Interviewer: Which surface of the target, a DNA-binding MarR family transcriptional regulator, does this 90-residue minibinder cover? Here are the two chains we start from.

Target sequence: MREGVRPRDPERAAALELVHRLRDVALRLDLAIGEFAKTTGLHNTDVRALVRLLDAERAGVEATPTWLAQQLGMTSQATTAVIHRLEAAGHVERRRSRTDGRSSRLQVSDSAIALGWQFFGPLLDQLVATTSTFTKDDQATITKYLTALTEAID

Starting binder sequence: MKFLIKIFKNPEGFKEYKKSFMEYVEEILMNRMESEYEEELEENGDPDEEDEKKILKKLKKKYEKKAKRIYKLFMKYIKEKLEKLEEEEQ

The predicted pose of the binder on its target:
């Protein structure tokens, strides 16, 4: 029999619980992606790409195929396949890159903007409403935490 | 879908849902309009003040039309979804 389970200090246990709650939220959000994919006939990866492209457009970030591959953790070949399917479905268009006129950037179509909001908008509204029940100081602390976690993973 | 039923049972909820949609569209389209203006400068150089006003007026009109088109698509998708939900409840 192994030696008894050694208790961790309470601060580590509390921190681990927060990390597990974050993971649960992330998994629940990914379920919404699966439902959208099922409804539209897209692959889960295609929907993840579309979400990243919409987020980039809202943030004013230029989305190139190379950038998208990095965001999805995928090869350039797999990313090209995703882009082709989204183009064929009428959800993504290629435009000339602003910084390099010989390369391309990706833009979400008008129909995909409307469809994406119809599907994800109510969930986002609910999450924003929940976030708004916290004080501005609390939200700043939460933002700092999420930013630090994102940097630790990258 | 369960969230759509919740929104339509609350008239203030539906009003806020439309407001949130329009803010979402505005964020995207403002970034696109700014990007298109910068492309114009790269291709044709900096305009004088009169030409700048003409360019901006043309871009604003273009993007207002896009916003209306996107809103129309949004309302179409919601209408179709509600009709399906009503059929399932019959």
């Amino acid at each position: 029999m192994r030696e008894g389970v050694r208790p961790r200090d309470p601060e580590r246990a509390a921190a681990l619980e927060l990390v597990h709650r974050l993971r649960d939220v992330a998994l629940r959000l990914d379920l919404a992606i699966g439902e959208f994919a099922k409804t539209t006939g897209l692959h889960n990866t295609d929907v993840r790409a579309l979400v990243r492209l919409l987020d980039a457009e809202r943030a004013g970030v230029e989305a190139t195929p190379t950038w998208l591959a990095q965001q999805l953790g995928m090869t350039s070949q797999a990313t090209t396949a995703v882009i082709h399917r989204l183009e064929a479905a009428g959800h993504v268009e290629r435009r000339r890159s602003r910084t390099d006129g010989r390369s391309s950037r990706l833009q979400v179509s008008d129909s995909a903007i409307a469809l994406g909001w119809q599907f994800f908008g109510p969930l986002l509204d609910q999450l924003v409403a929940t976030t708004s029940t916290f004080t501005k100081d609390d939200q700043a602390t939460i933002t700092k935490y999420l930013t630090a976690l994102t940097e630790a993973i990258d | 879908m369960k969230f759509l039923i919740k929104i339509f049972k609350n008239p203030e909820g539906f009003k806020e849902y439309k407001k949130s949609f329009m803010e979402y569209v505005e964020e995207i389209l403002m970034n696109r309009m700014e990007s298109e203006y910068e492309e114009e400068l790269e291709e044709n150089g900096d305009p004088d003040e009169e030409d700048e006003k003409k360019i901006l007026k043309k871009l604003k009109k273009k993007y207002e039309k896009k916003a209306k088109r996107i809103y129309k698509l949004f309302m179409k998708y919601i209408k179709e979804k509600l009709e399906k939900l009503e059929e399932e409840e019959q």

Designer: It covers a mostly helical face with three kinds of ground. One is greasy and aromatic: the target's Ile113, Ala114, Trp117, Phe119 and Pro122. Another is acidic, with Glu57 and Asp110. The third is basic, with Arg58, Arg95, Arg98 and Arg105. The binder lays three helices against it, and helix 2 makes most of the contacts. Everything here, poses and rankings alike, is the output of a structure prediction model; no experiment has tested it. I call the best design so far "the parent", and each variant is compared with it.

Interviewer: Would you kindly tell me whether the Met1 to Ser, Ile7 to Val, Glu39 to Asp variant is a predicted gain or loss for binding?

Designer: Seemingly neither; the prediction is a wash, so the parent stays. Met1, in the N-terminal loop, gives up its packing on the target's Phe119, and position 7 on helix 1 loses Pro122. On helix 2, Glu39 packs on Arg98 and forms a salt bridge with Arg105, while Asp39 forms its salt bridge with Arg98 instead. Keeping a negative charge among those arginines may be what offsets the losses.

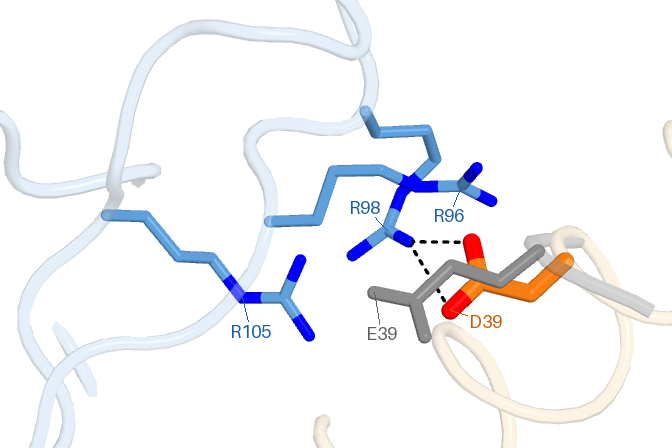
Glu39 to Asp on the binder, old side chain in gray and new one in orange, with the target's Arg96, Arg98 and Arg105 in blue. Throughout, dashed lines are the polar contacts of just the one model drawn; the text follows the consensus of the predictions, so the two can differ.

Interviewer: I would appreciate it if you could let me know whether the Lys6 to Phe substitution tends to improve or spoil predicted binding to the target.

Designer: It seems to do neither, so the parent is unchanged. Position 6 is on helix 1, and neither the lysine nor the phenylalanine makes a steady contact with the target. Nearby Leu4 picks up packing on Pro122, but that isn't enough to shift the ranking. Presumably a bulky aromatic adds little where it has nothing to lie against.

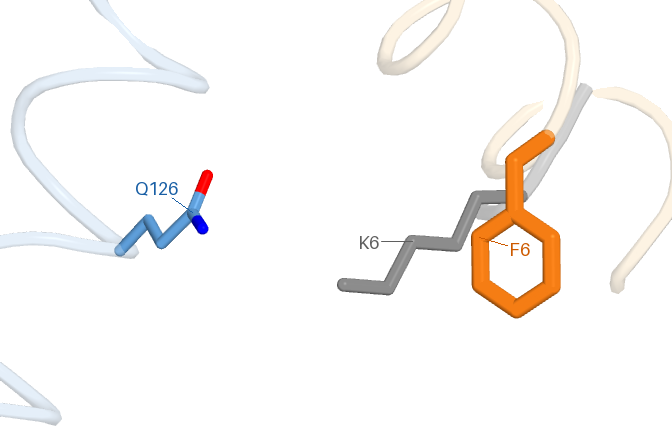
Lys6 to Phe on the binder, with the target's Gln126.

Interviewer: I'm planning to introduce Lys6 to Gln and Asn31 to Leu. What happens to binding?

Designer: Binding is predicted to decrease, and the parent stands. Gln6 is as idle as Lys6. Asn31, on helix 2, is busy: its side chain hydrogen-bonds to the backbone of the target's Glu57 and Arg58, and it packs on Gly60. Leu31 only grazes Glu57 and Arg58, and neighbouring Ile28 loses Glu57. The likely reason is that leucine cannot make those hydrogen bonds, though the two mutations were not tried apart.

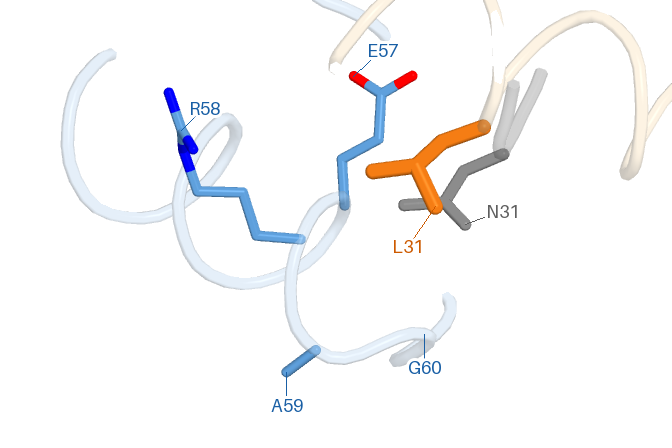
Asn31 to Leu on the binder, with the target's Glu57, Arg58, Ala59 and Gly60.

Interviewer: Explain what Glu42 to Asp does to the predicted binding of the binder.

Designer: It leaves it about unchanged, and the parent remains. Glu42 sits near the end of helix 2 and makes only a light contact with the target's Arg98. Asp42 has the same charge on a shorter side chain, and the contact disappears. So slight a touch probably contributes little.

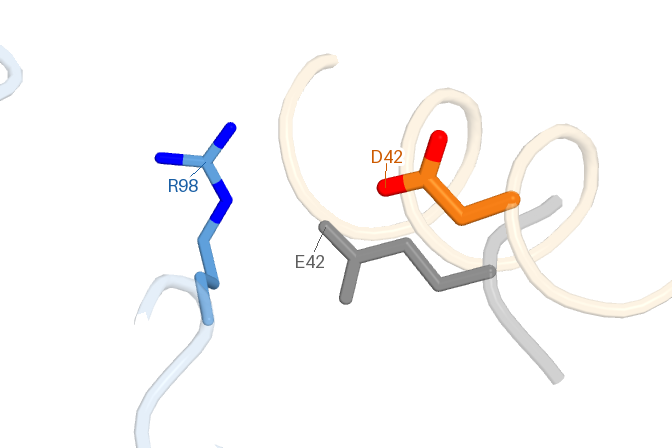
Glu42 to Asp on the binder, with the target's Arg98.

Interviewer: Would Met1 to Ser, Ile70 to Thr and Lys81 to Ala together be a step backward for this binder?

Designer: No, the prediction is more like standing still, and the parent is kept. Ser1 again loses Phe119. On helix 3, Ile70 packs on the target's Asp110, Ile113 and Ala114, whereas Thr70 touches them only lightly. Position 81 has a faint contact with Gln118 either way. Elsewhere, Arg32 gains Glu57 and Phe74 gains Gln118, while Tyr17 loses Trp117 and Asn31 loses Gly60. These gains and losses may cancel out.

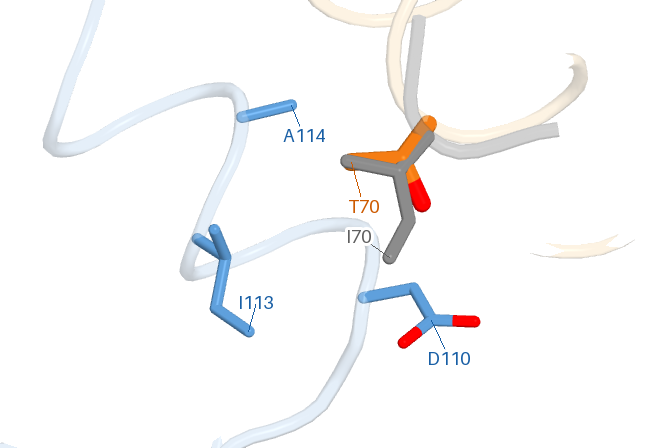
Ile70 to Thr on the binder, with the target's Asp110, Ile113 and Ala114.

Interviewer: Would the Ile28 to Val, Glu42 to Ile, Ile70 to Arg variant bind the target weaker than the parent, or stronger?

Designer: Much weaker, by prediction, so the parent holds. The model no longer settles on a reliable placement, which leaves no new contacts to read. In the parent, Ile28 packs on Glu57, Arg58 and Ile113, and Ile70 on Asp110, Ile113 and Ala114. A charged arginine in place of Ile70, beside Ile113 and Ala114, is a plausible culprit, but the three mutations cannot be separated.

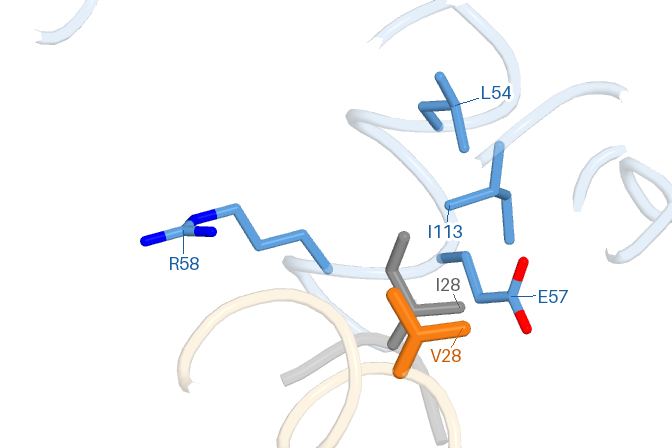
Ile28 to Val on the binder, with the target's Leu54, Glu57, Arg58 and Ile113.

Interviewer: Would you kindly tell me whether the Glu16 to Leu, Leu29 to Tyr variant is a gain or a loss for predicted binding?

Designer: Seemingly a gain, and both mutations go into the new parent. Both positions are on helix 2. Leu29 makes no steady contact, whereas Tyr29 hydrogen-bonds to the target's Asp110 and packs on it. Leu16 brushes Asp125 just as Glu16 did. Ser20 loses Trp117 and Asn31 loses Gly60, so the gain comes despite some losses. Tyrosine's polar hydroxyl probably suits the acidic Asp110, though Leu16 may also have a share.

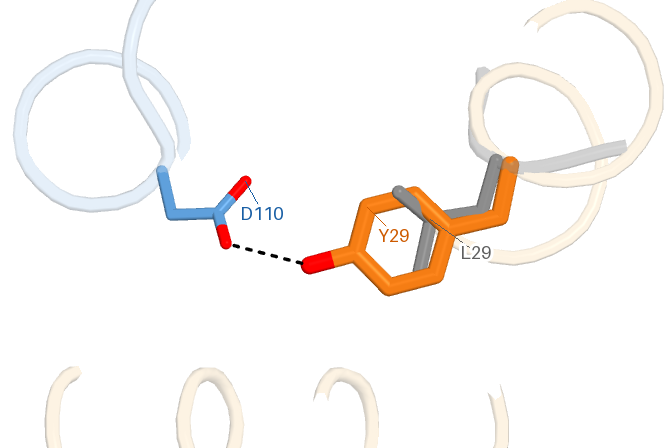
Leu29 to Tyr on the binder, with the target's Asp110.

Interviewer: I would appreciate it if you could let me know whether the Arg32 to Glu, Glu38 to Lys substitution tends to improve or spoil binding to the target.

Designer: It tends to spoil it badly, according to the prediction, and the parent is retained. The binder loses any dependable pose. In the parent, Arg32 forms salt bridges with the target's Glu57 and Asp110, packs on Gln107 and hydrogen-bonds to the backbone of Val108. Glu38 has a salt bridge with Arg98. Each mutation reverses a charge that faces its opposite, so repulsion is the likely cause, with the two shares unknown.

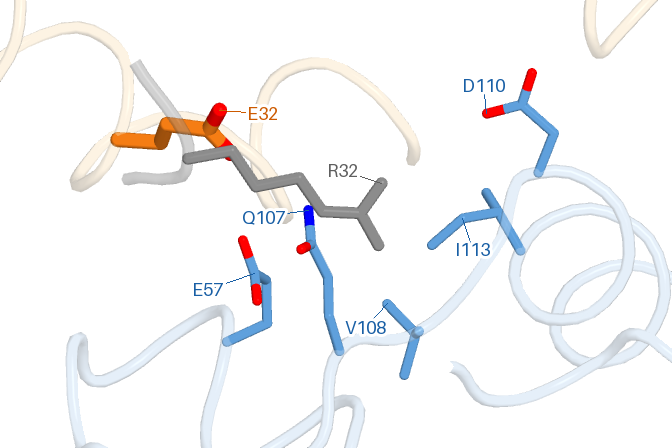
Arg32 to Glu on the binder, with the target's Glu57, Gln107, Val108, Asp110 and Ile113.

Interviewer: I'm planning to introduce Phe3 to Tyr, Glu38 to Tyr and Glu39 to Gln. What happens to binding?

Designer: Predicted binding stays put, and so does the parent. On helix 1, Tyr3 packs on Pro122 as Phe3 did. On helix 2, Glu38 gives up its salt bridge with Arg98 for a light touch from Tyr38. Glu39 loses its salt bridge with Arg105, and Gln39 just skims Arg96 and Arg98. The contacts don't explain why losing both salt bridges costs so little.

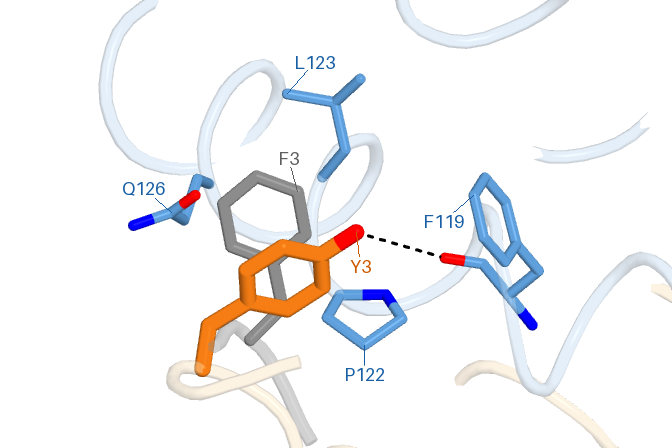
Phe3 to Tyr on the binder, with the target's Phe119, Pro122, Leu123 and Gln126.

Interviewer: Explain what Glu38 to Arg, Glu42 to Phe and Leu73 to Gln do to the binding of the binder.

Designer: Together they impair it severely, in the model's view, and the parent survives. Arg38 now sits close to the target's Arg98, positive beside positive. Phe42 loses the faint contact Glu42 had with that arginine. On helix 3, Leu73 packs on Ser111 and Ala114, but Gln73 holds nothing steadily. Tyr17 also loses a hydrogen bond to the backbone of Gln118, and Tyr77 loses Ala114 and Leu115, while Ser20 regains Trp117. Charge repulsion at Arg98 probably contributes, but no single mutation can be blamed.

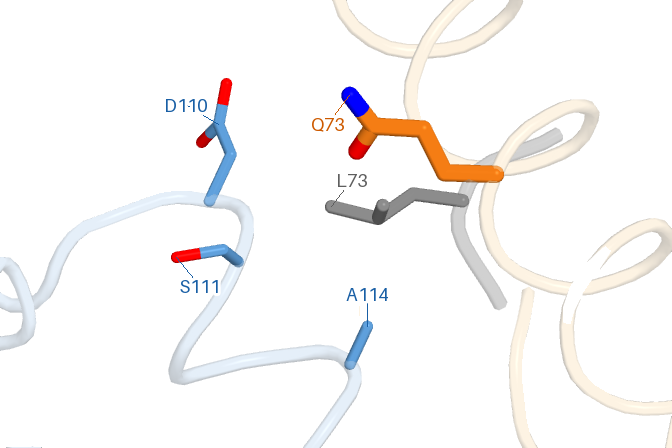
Leu73 to Gln on the binder, with the target's Asp110, Ser111 and Ala114.

Interviewer: Would Tyr24 to Asp be a step backward for this binder?

Designer: No, a step forward, by prediction, and Asp24 joins the parent. Tyr24, in the middle of helix 2, packs on the target's Arg58, Ile113 and Trp117. Asp24 gives up Ile113 but still packs on the other two, and adds a salt bridge with Arg58 and a hydrogen bond to Trp117. Ser20 also packs on Trp117 again. This is a lone mutation, so the gain belongs to it, most likely because a negative charge suits Arg58.

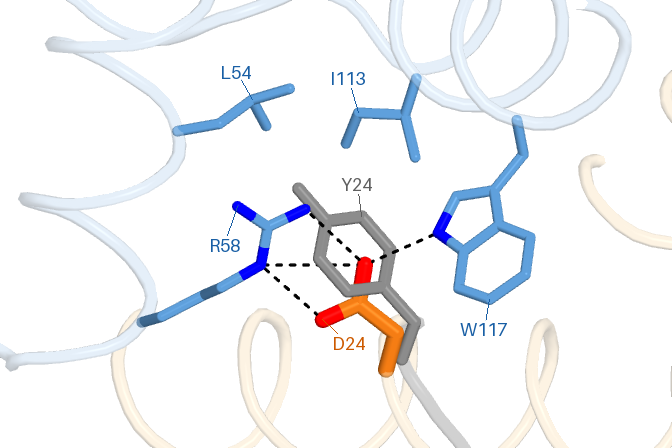
Tyr24 to Asp on the binder, with the target's Leu54, Arg58, Ile113 and Trp117.

Interviewer: Would the Leu4 to Gln, Glu27 to Gly, Glu39 to Asp variant bind the target weaker than the parent, or stronger?

Designer: Stronger, most likely, on the model's evidence, and all three mutations are carried forward. On helix 1, Gln4 still packs on Pro122, and its side chain adds a hydrogen bond to the backbone of Phe119. On helix 2, Glu27 loses only a light touch on Arg58 when it becomes glycine. Asp39 forms salt bridges with both Arg98 and Arg105, where Glu39 had only Arg105. Ile7 gains Asp125. The added polar and charged contacts probably help, but the credit can't be divided.

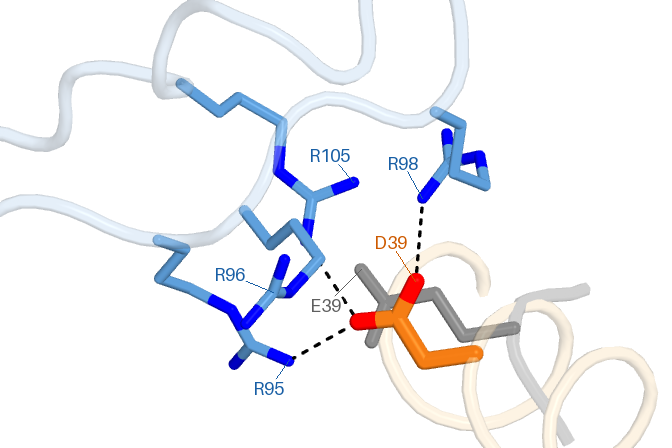
Glu39 to Asp on the binder, with the target's Arg95, Arg96, Arg98 and Arg105.

Interviewer: Would you kindly tell me whether the Tyr17 to Phe, Leu73 to Glu variant is a gain or a loss for binding, in your view?

Designer: Seemingly a loss, and a large one as predicted; the parent stays. On helix 2, Tyr17 hydrogen-bonds to the backbone of the target's Trp117 and packs on Trp117, Gly121 and Pro122. Phe17 still packs there, trading Pro122 for Asp125, but without its hydroxyl it loses the hydrogen bond. Glu73 swaps leucine's packing on Ser111 for light touches on Ala114 and Gln118. Gln4 also loses its hydrogen bond to Phe119. The missing hydroxyl is a likely factor, but Glu73 may matter as much.

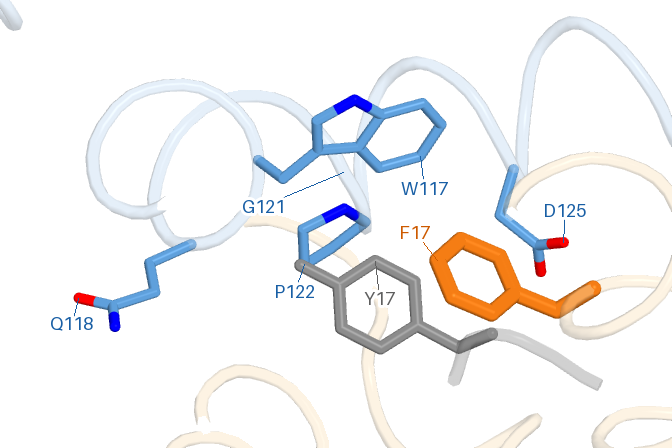
Tyr17 to Phe on the binder, with the target's Trp117, Gln118, Gly121, Pro122 and Asp125.

Interviewer: I would appreciate it if you could let me know whether the Tyr17 to Asn, Ile70 to Thr substitution tends to improve or spoil predicted binding.

Designer: It tends to spoil it, again by a wide margin, and the parent is kept. Asn17 loses Trp117 and Pro122, leaving packing on Gly121 and a hydrogen bond from its own backbone to the target's Asp125. Thr70 holds Asp110 and Ile113 and even adds Ala114. Ser20 gains a hydrogen bond to Asp125, while Phe21 loses Ala114. That points towards position 17, where asparagine has no aromatic ring to lay on Trp117, but this pair alone doesn't prove it.

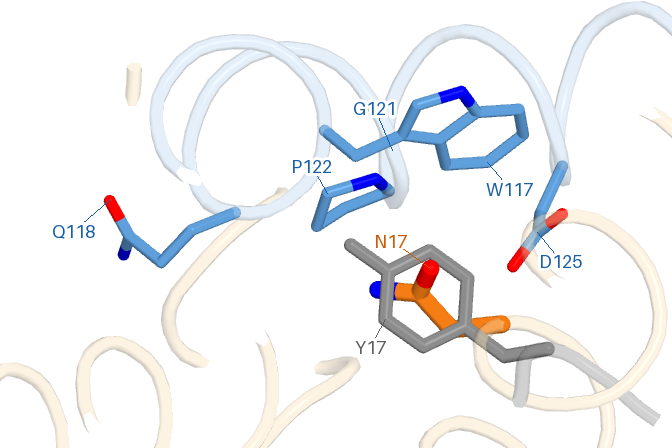
Tyr17 to Asn on the binder, with the target's Trp117, Gln118, Gly121, Pro122 and Asp125.

Interviewer: I'm planning to introduce Ile70 to Thr by itself. What happens to binding?

Designer: Binding decreases, the model predicts, so the parent keeps its isoleucine. Thr70 still packs on Asp110 but loses Ile113. Further off, Phe21 loses Ala114, Tyr29 no longer packs on Asp110, and Glu36 drops its salt bridge with Arg95, while Phe74 gains Ala114. Threonine is smaller and more polar, which probably suits greasy Ile113 less well. The same mutation looked harmless in the starting design, but it came with two others there.

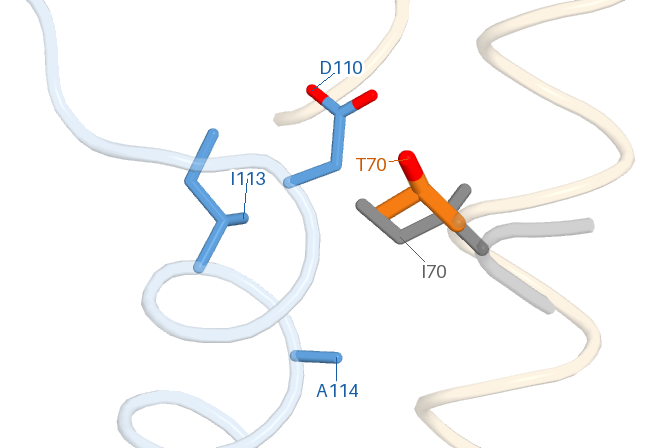
Ile70 to Thr on the binder, with the target's Asp110, Ile113 and Ala114.

Interviewer: Explain what Tyr17 to Asn, Glu36 to Asp and Ile70 to Thr do to the binding of the binder.

Designer: The prediction is that they impair it, and the parent is unchanged. Asn17 again loses Trp117 and Pro122, and Thr70 again loses Ile113. Asp36, on helix 2, keeps Glu36's salt bridge with Arg95, as its matching charge would allow. The drop is smaller than for Asn17 and Thr70 without Asp36, and the contacts don't clearly say why.

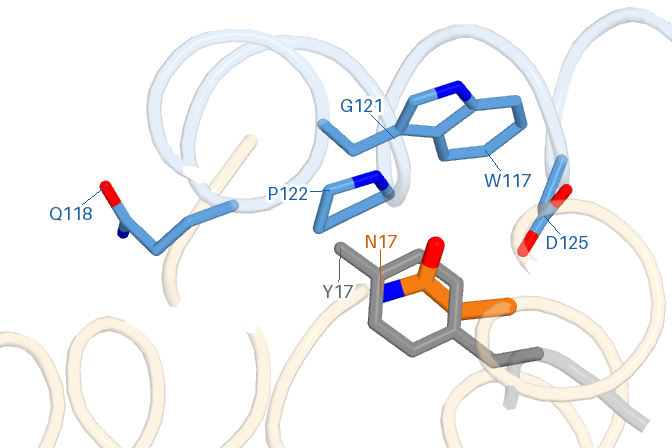
Tyr17 to Asn on the binder, with the target's Trp117, Gln118, Gly121, Pro122 and Asp125.

Interviewer: Would Met1 to Phe, Asp24 to Tyr and Val25 to Phe be a step backward for this binder?

Designer: Yes, binding worsens greatly in the prediction, and the parent stands. No trustworthy pose comes back. The parent's Asp24 has its salt bridge with Arg58 and its hydrogen bond to Trp117; Met1 packs on Ala32, and Val25 lightly touches Ile113. Tyr24 had a clear pose in earlier parents, so the added bulk of the phenylalanines may be part of the trouble, but the contacts can't settle it.

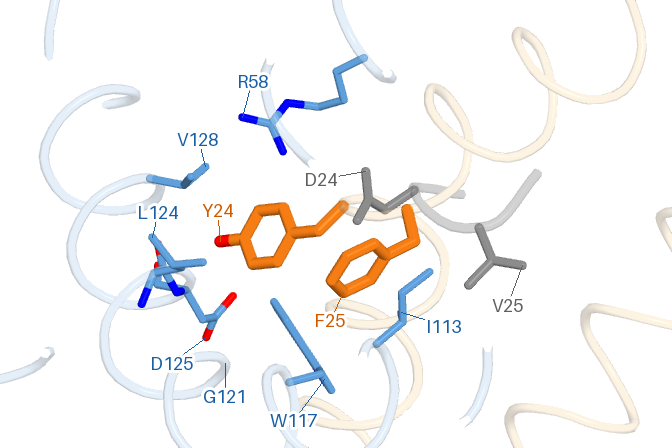
Asp24 to Tyr and Val25 to Phe on the binder, with the target's Arg58, Ile113, Trp117, Gly121, Leu124, Asp125 and Val128.

Interviewer: Which design is the overall best, then?

Designer: The parent that gained Gln4, Gly27 and Asp39, on top of Leu16, Tyr29 and Asp24. It is predicted to be far better than the starting design.

Final binder sequence: MKFQIKIFKNPEGFKLYKKSFMEDVEGIYMNRMESEYEDELEENGDPDEEDEKKILKKLKKKYEKKAKRIYKLFMKYIKEKLEKLEEEEQ

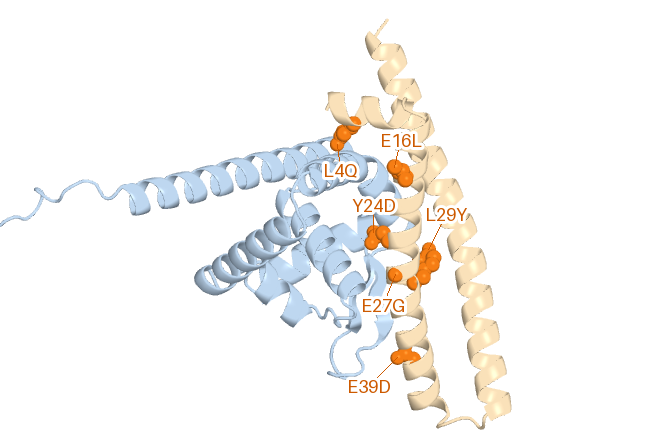
The whole final complex, target in pale blue and binder in pale orange, with the side chains that differ from the starting design as orange spheres.

Interviewer: What does this target want from a binder?

Designer: The predictions favor matching each patch in kind. Around Trp117 and Pro122, they favor a tyrosine at position 17, with both its ring and its hydroxyl: every variant without it falls, though always in company. Asp24 is the best-supported choice beside Arg58, since it was tested alone. Near Glu57 and Asp110, they favor Arg32, Asn31 for its hydrogen bonds to backbone, and probably Tyr29.

Against Ile113 and Ser111, they favor greasy side chains, Ile70 and Leu73. Thr70 alone costs binding in the later parent, and polar or charged replacements at 73 appear only in variants that fall. Facing Arg98 and Arg105, acids at 38 and 39 look sensible, although neutral side chains there once passed without a predicted loss. Gln4 is promising but unproven on its own.

What to avoid, on this evidence, is positive charge at 38, negative charge at 32, and probably arginine at 70. Positions 6 and 42 seem to matter little, at least for the single mutations tried there.